# Changes to a nanobody against an alphaproteobacterial head-tail adaptor protein

The target was a head-tail adaptor protein from Alphaproteobacteria.

Target sequence: MAVLTMTMMKAGAMRHQITLERMTETVQPSGAVTQIWASYATPRAEVVQQELTDYLSGAGEGTTGTIAFRLWYVPNVSTADRITYNGATYAISGVLEIANGRGLEIRAVTQ

Starting nanobody, numbered sequentially along the chain: DVQLQESGGGLVQAGGSLRLSCAASGSISSFVIVGWWRQAPGKEREFVARITRDGVTRLADSVKGRFTISIDSAENTLALQMNRLKPEDTAVYYCFAIGWDNYWGQGTQVTVSS

Folding the sequences together gives this model.
């Protein structure tokens, strides 16, 4: 009989700092639109998964990485946001509330 | 649960064109990356093309200038336009998507005769 392991928040494992960014559009007086990424949170996170994927191996050097973070809840995180971490920018591919809404697991892909 | 379904494969003479489509059970625009791989008999899978949610494309060197990848949000499909096809392009073509997990389609056969 297989027992599903529930996700547990481990405060002591949240040793990494990540930056959550959101794109905003600014309409200039000319009517032109500019897009700016701005930080809205810099939480600590656990890195629970980091791997290269063969699915993207032909793009440039042929590798793109996937990564997963666990962090205490931050409101309004969506897949339209992005993460910067260790000098790399990641597109958010999914957001899941965990620990009865006390935390998030965010999955992301390097761009 | 996410499902991907390819269509548009078939037999075509060298120099011809085909357009492949990939339909998703959810919104195709919700994936951060979607794309195409191919596998010829007896060979390893080969990357063909990908497009990000922001519209940034990449194509394998072997298909640059001949293939175009695009997303049609209105039809909720990923497309691969294949022009100037060569016998070397003969393969099973697979749609893939990166979202919460990595997803693959069942594949569609493309055969290019000389």
């Amino acid at each position: 009989m297989a027992v599903l392991t529930m996700t547990m928040m481990k405060a002591g494992a949240m040793r990494h700092q990540i930056t959550l960014e959101r794109m905003t559009e600014t309409v200039q007086p000319s009517g032109a639109v500019t897009q700016i990424w701005a930080s809205y949170a810099t939480p600590r996170a656990e890195v629970v998964q980091q791997e290269l994927t063969d699915y993207l191996s032909g793009a440039g050097e042929g590798t793109t990485g996937t990564i997963a973070f666990r962090l205490w809840y931050v409101p309004n995180v969506s897949t339209a946001d992005r993460i910067t971490y260790n000098g790399a920018t990641y597109a958010i591919s999914g957001v899941l509330e965990i620990a009865n809404g006390r935390g998030l697991e965010i999955r992301a892909v390097t761009q | 649960d996410v499902q991907l379904q390819e269509s548009g494969g078939g037999l075509v003479q060298a120099g011809g064109s085909l357009r492949l489509s990939c339909a998703a059970s959810g919104s195709i625009s919700s994936f951060v990356i979607v794309g195409w791989w191919r596998q010829a008999p007896g060979k390893e899978r080969e990357f063909v093309a990908r497009i990000t949610r922001d519209g940034v494309t990449r194509l394998a060197d072997s298909v640059k200038g001949r293939f175009t990848i695009s997303i049609d949000s209105a039809e909720n499909t990923l497309a691969l336009q294949m022009n100037r096809l060569k016998p070397e392009d003969t393969a099973v073509y697979y749609c893939f998507a990166i979202g919460w997990d990595n997803y693959w389609g069942q594949g569609t056969q493309v055969t290019v005769s000389s």

The structures and binding outcomes described here were all predicted by computation, and none was measured.

## R53K

The change R53K, in CDR2, decreased predicted affinity relative to the starting nanobody. Arg53 had hydrogen-bonded to the target backbone at Thr79 and Ile92, whereas the mutant could not be placed reliably on the target. Lysine keeps the charge, but probably could not bridge these sites as the branched guanidinium group did.

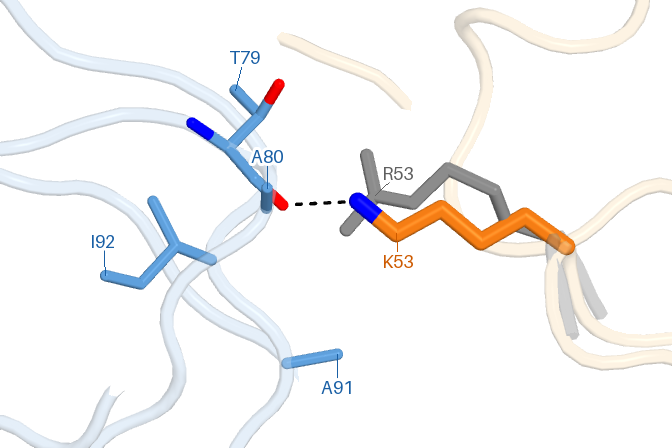
R53K near target Thr79, Ala80, Ala91 and Ile92, with the old side chain gray, the new one orange and target residues blue. Throughout, dashed lines are the polar contacts of just the one model drawn; the discussion ignores those that don't recur across predictions.

## I33M

Predicted affinity also decreased with I33M, in CDR1. Ile33 had only grazed target Val109, and the mutant's binding mode was uncertain, so the contacts did not explain the loss.

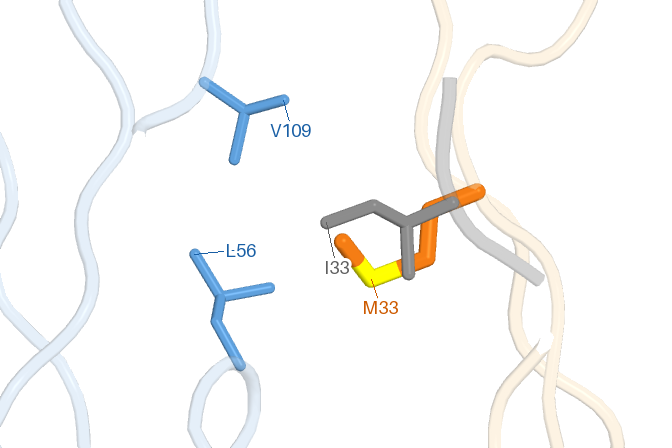
I33M beside target Leu56 and Val109.

## W100Y

In CDR3, W100Y decreased predicted affinity, leaving the starting nanobody as the working design. Trp100 had lain against target Gly94, Val95, Leu96, Glu105 and Arg107, and its backbone had hydrogen-bonded to Arg107. No dependable complex emerged with tyrosine, whose smaller ring may have covered these strands less well.

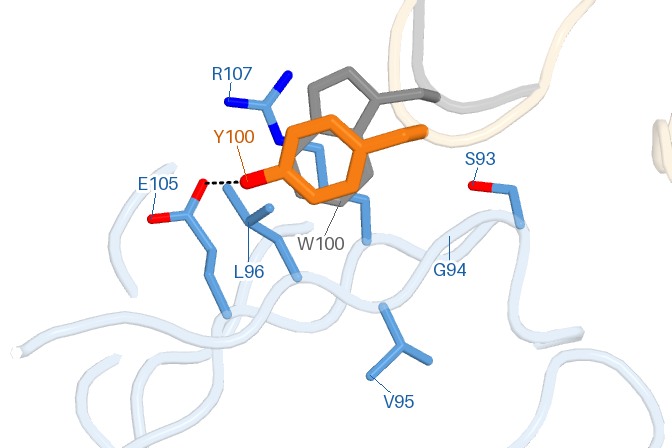
W100Y with target Ser93 to Leu96, Glu105 and Arg107.

## V32A, I33V and D54H

Together, V32A, I33V and D54H greatly increased predicted affinity, and this mutant became the working design. In CDR1, Ala32 touched target Ala91 and Ser93, where valine had touched Ser93 and Val109, and Val33 settled against target Val109. In CDR2, Asp54 had scarcely reached target Gln111, but His54 contacted target Trp37, Ala80, Ala91 and Gln111 and hydrogen-bonded to the Asp81 backbone.

Binder Thr52 and Val56 also engaged Gln111, while binder Trp100 lost contact with target Val95 and binder Asp101 lost its salt bridge to Arg107. A ring able both to pack and to hydrogen-bond plausibly suited position 54, although this mutant could not separate the three contributions.

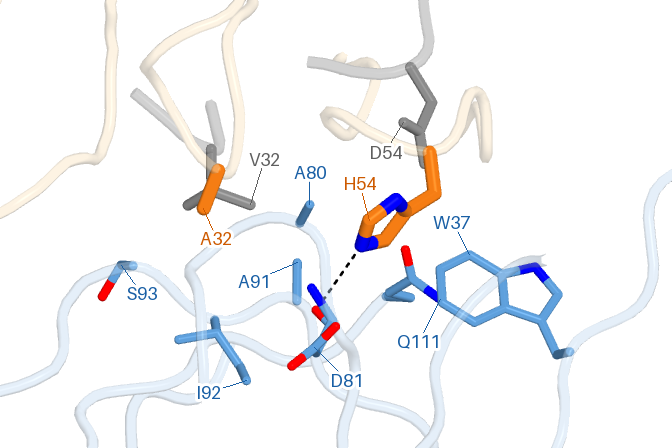
D54H and V32A with target Trp37, Ala80, Asp81, Ala91, Ser93 and Gln111.

## G99A

An increase in predicted affinity followed G99A, which was carried forward. In the working design, CDR3 Gly99 had made little contact with target Ser93. The Ala99 backbone hydrogen-bonded to that residue, and binder Trp100 gained a backbone-to-backbone hydrogen bond with it. Being less flexible than glycine, alanine may have held the loop in line with the target strand.

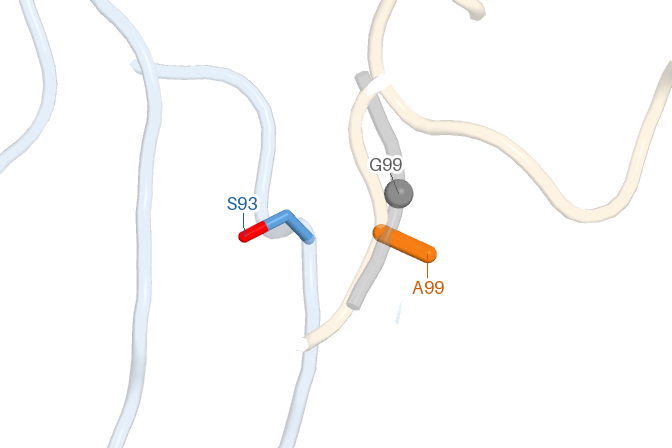
G99A beside target Ser93.

## V56I

V56I left predicted affinity essentially unchanged and was not kept. Either side chain at this CDR2 position rested against target Gln111, and the extra carbon found no new partner.

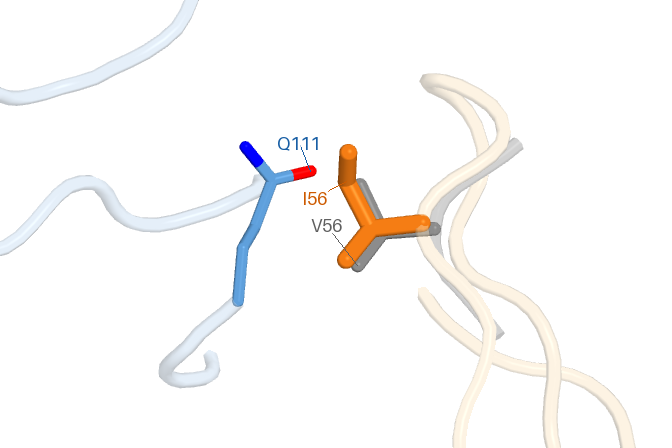
V56I beside target Gln111.

## R53S, I98A and N102G

The mutant combining R53S, I98A and N102G showed a large decrease in predicted affinity. Ser53 lacked arginine's hydrogen bonds to the target backbone and only brushed Thr79 and Ala91. In CDR3, residue 98 exchanged target Val109 for Tyr55, which Gly102 also grazed, whereas Asn102 had had no steady partner. Losing the reach of Arg53 was a likely cause, consistent with R53K, but the other changes may have contributed.

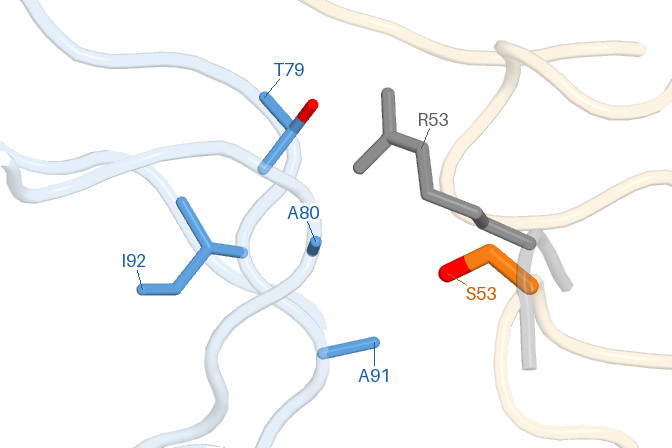
R53S with target Thr79, Ala80, Ala91 and Ile92.

## I98V

With I98V, predicted affinity stayed about the same, and the working design retained Ile98. Valine preserved the contact with target Val109 and added one with Tyr55, suggesting that a slightly smaller hydrophobic side chain served equally well.

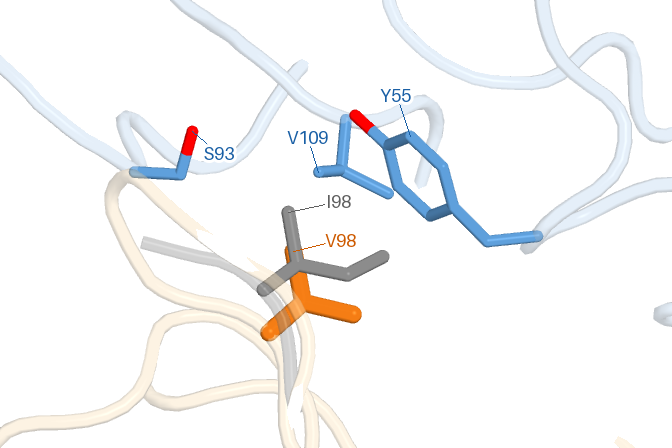
I98V with target Tyr55, Ser93 and Val109.

## V33I

The reversion V33I decreased predicted affinity, so Val33 stayed. Both residues contacted target Val109, and the mutant even gained a contact from binder Trp37 to target Asp54 and a hydrogen bond from binder Arg50 to target Thr64. These contacts did not account for the decrease, although this result and I33M together suggested limited room at position 33.

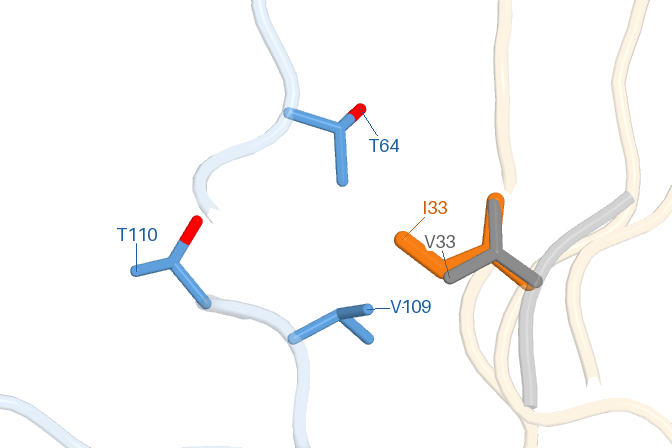
V33I with target Thr64, Val109 and Thr110.

## T52S

Predicted affinity increased with T52S, in CDR2, and the change joined the working design. Serine kept threonine's hydrogen bond and packing with target Gln111. Binder Arg58 gained contact with Gln111, and framework Phe47 with target Tyr55 and Ser57, while framework Trp104 lost contact with Tyr55. Removing the methyl group while keeping the hydroxyl may have let the nanobody seat more favorably.

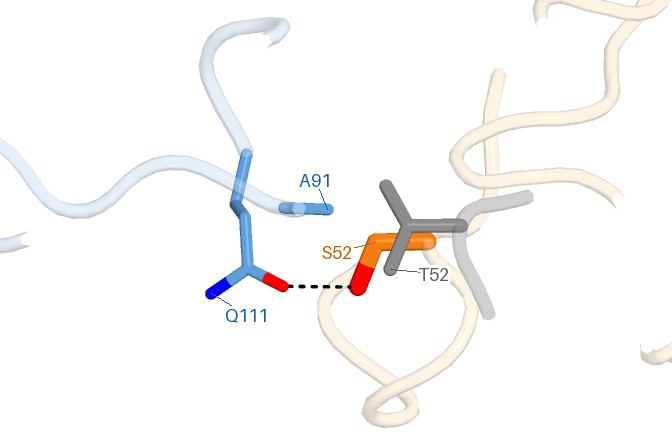
T52S beside target Ala91 and Gln111.

## V33A, A99G and W100E

Combining V33A, A99G and W100E decreased predicted affinity. Ala33 hardly reached target Val109, Gly99 lost the hydrogen bond to target Ser93, and Glu100 kept only faint contact with Ser93 and Gly94 in place of tryptophan's packing and backbone hydrogen bonds. The nanobody shifted, and its Trp37 and Phe47 parted from target Tyr55. Charged glutamate was probably a poor substitute for a broad ring, but its effect was not isolated.

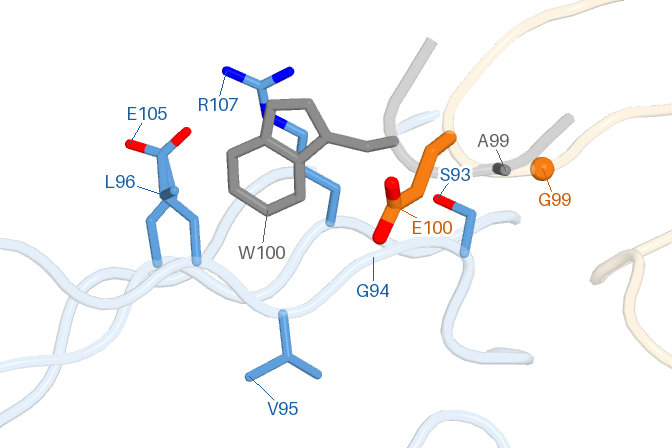
W100E and A99G with target Ser93 to Leu96, Glu105 and Arg107.

## R53Y, L59N and I98K

Predicted affinity decreased sharply with R53Y, L59N and I98K, and the mutant had no well-defined position on the target. Tyr53 may have failed to reproduce arginine's hydrogen bonds to the target backbone, while Lys98 put a charge where isoleucine had met hydrophobic target Leu56 and Val109. CDR2 Leu59 had made no lasting contact. The individual effects remained unresolved.

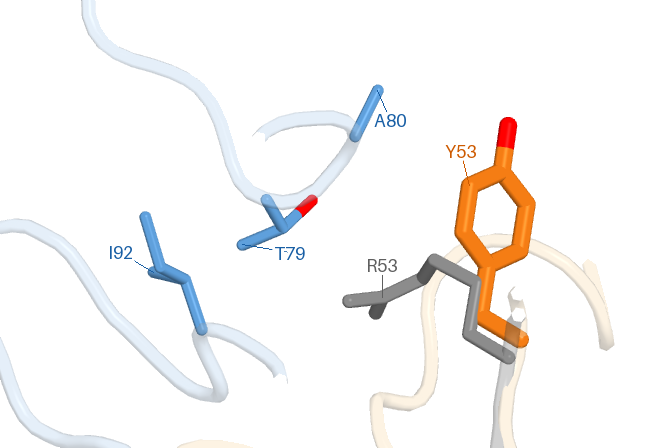
R53Y with target Thr79, Ala80 and Ile92.

## A32V

On its own, the reversion A32V greatly decreased predicted affinity. Valine retained alanine's contacts with target Ala91 and Ser93 and added Val109. However, binder Phe47 lost target Tyr55, Leu56 and Ser57 and met Gly62 instead. Extra bulk at position 32 appeared to disturb packing elsewhere, supporting a role for V32A in the earlier gain.

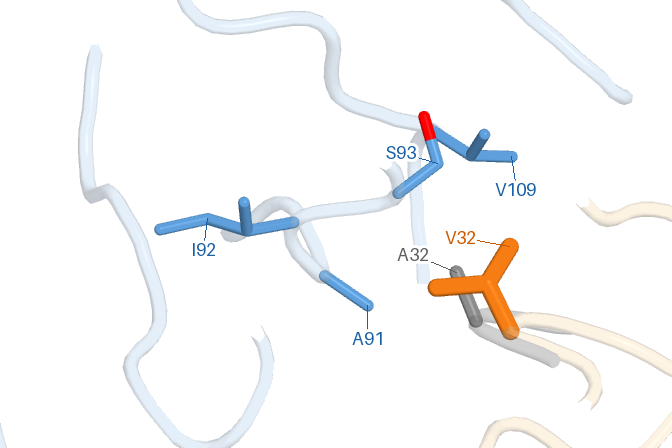
A32V with target Ala91, Ile92, Ser93 and Val109.

## A32W

A32W likewise caused a large decrease in predicted affinity. Alanine had fitted against target Ala91 and Ser93, but the mutant gave no reliable bound arrangement. As with valine, the likely explanation was a lack of space against the target strand.

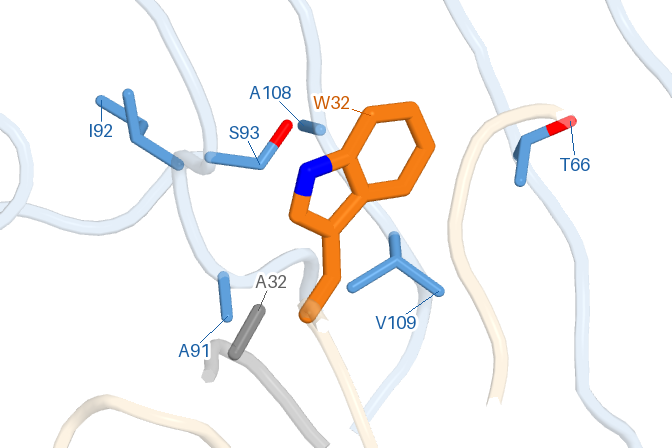
A32W with target Thr66, Ala91 to Ser93, Ala108 and Val109.

## I98H

I98H made little difference to predicted affinity and was not adopted. Isoleucine had contacted target Leu56 and Val109, whereas histidine touched Val109 and hydrogen-bonded to Tyr55 and Ser93. These gains may have been offset, since binder Phe47 left Tyr55 and the backbones of binder Ala99 and Trp100 lost hydrogen bonds to Ser93 and Arg107, respectively.

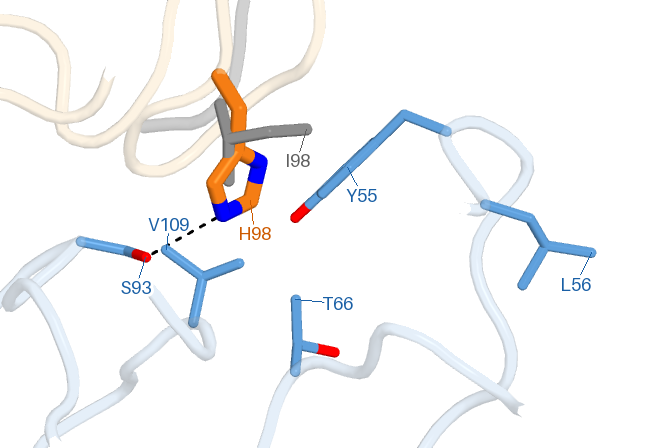
I98H with target Tyr55, Leu56, Thr66, Ser93 and Val109.

## S52D

A large decrease in predicted affinity accompanied S52D. Aspartate still hydrogen-bonded to target Gln111 but no longer packed against it. Binder Ala32 lost target Ala91 and binder Phe47 lost target Tyr55 and Leu56, although Trp100 gained target Glu105. Because Gln111 ends the target chain, repulsion from its terminal carboxylate was one possible cause, and added bulk, as with threonine, was another.

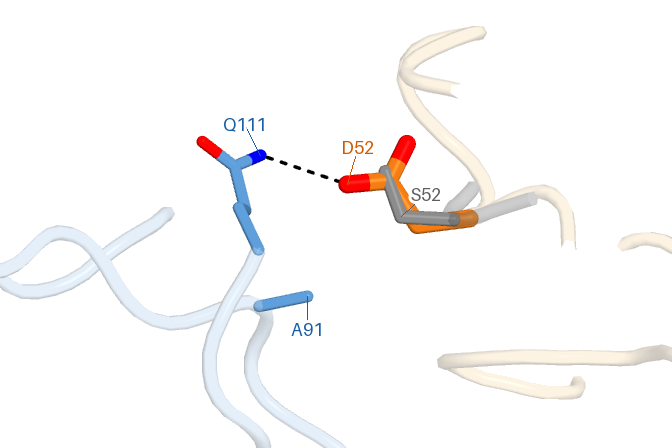
S52D beside target Ala91 and Gln111.

## R50P, H54K and F96P

The changes R50P, H54K and F96P together decreased predicted affinity steeply, and no trustworthy complex was obtained. CDR2 Arg50 had hydrogen-bonded to the target backbone at Leu56, Thr110 and Gln111, and CDR3 Phe96 had rested on target Tyr55 and Leu56. The prolines removed these side chains and may have distorted the nanobody's fold, while lysine lacked the His54 ring that had met target Trp37. No single cause could be assigned.

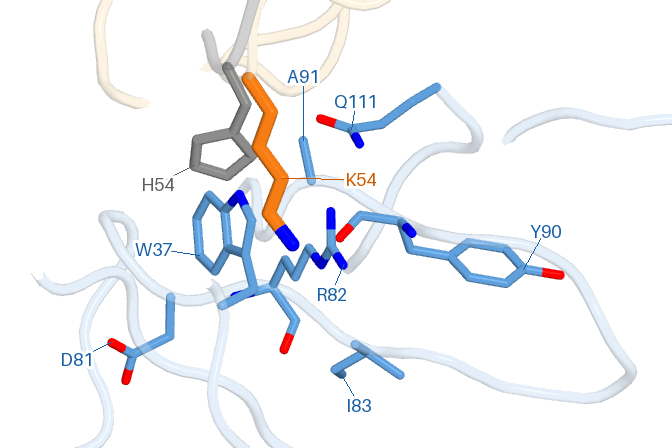
H54K overlaid on the working design's pose, with target Trp37, Asp81 to Ile83, Tyr90, Ala91 and Gln111.

## The final design and the target's preferences

The best design was the T52S mutant, which also carried V32A, I33V, D54H and G99A. Its predicted affinity was far higher than that of the starting nanobody, and its interface was modelled with confidence.

Final sequence: DVQLQESGGGLVQAGGSLRLSCAASGSISSFAVVGWWRQAPGKEREFVARISRHGVTRLADSVKGRFTISIDSAENTLALQMNRLKPEDTAVYYCFAIAWDNYWGQGTQVTVSS

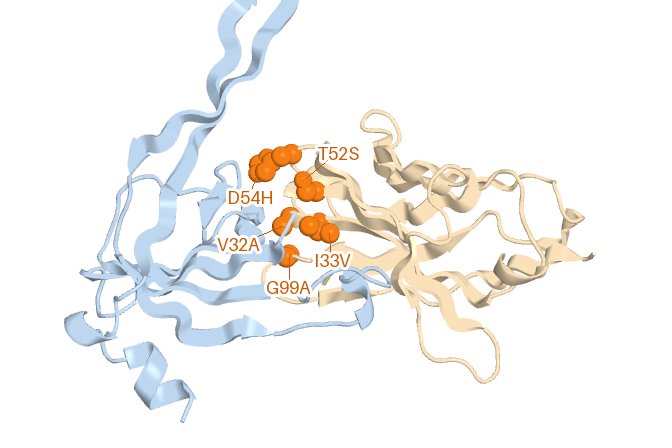
The final complex, with the target pale blue, the binder pale orange and side chains that differ from the start as orange spheres.

The predictions favored small side chains facing the target's strands: alanine at binder position 32, valine at 33, and alanine rather than glycine at 99, next to a broad tryptophan ring at 100. In CDR2, they favored serine at 52 against target Gln111 and arginine at 53 to reach the target backbone. His54 and Arg50 also carried the modelled interface, as did binder Trp37, Phe47 and Phe96 around target Tyr55 and a salt bridge from binder Arg45 to target Asp54, though none was tested alone. Position 56 tolerated isoleucine, and 98 tolerated valine or histidine.

The predictions disfavored added bulk at 32 or 33, aspartate at 52, and even conservative replacement of Arg53 or Trp100. New local contacts brought no predicted benefit when binder Phe47 lost contact with target Tyr55.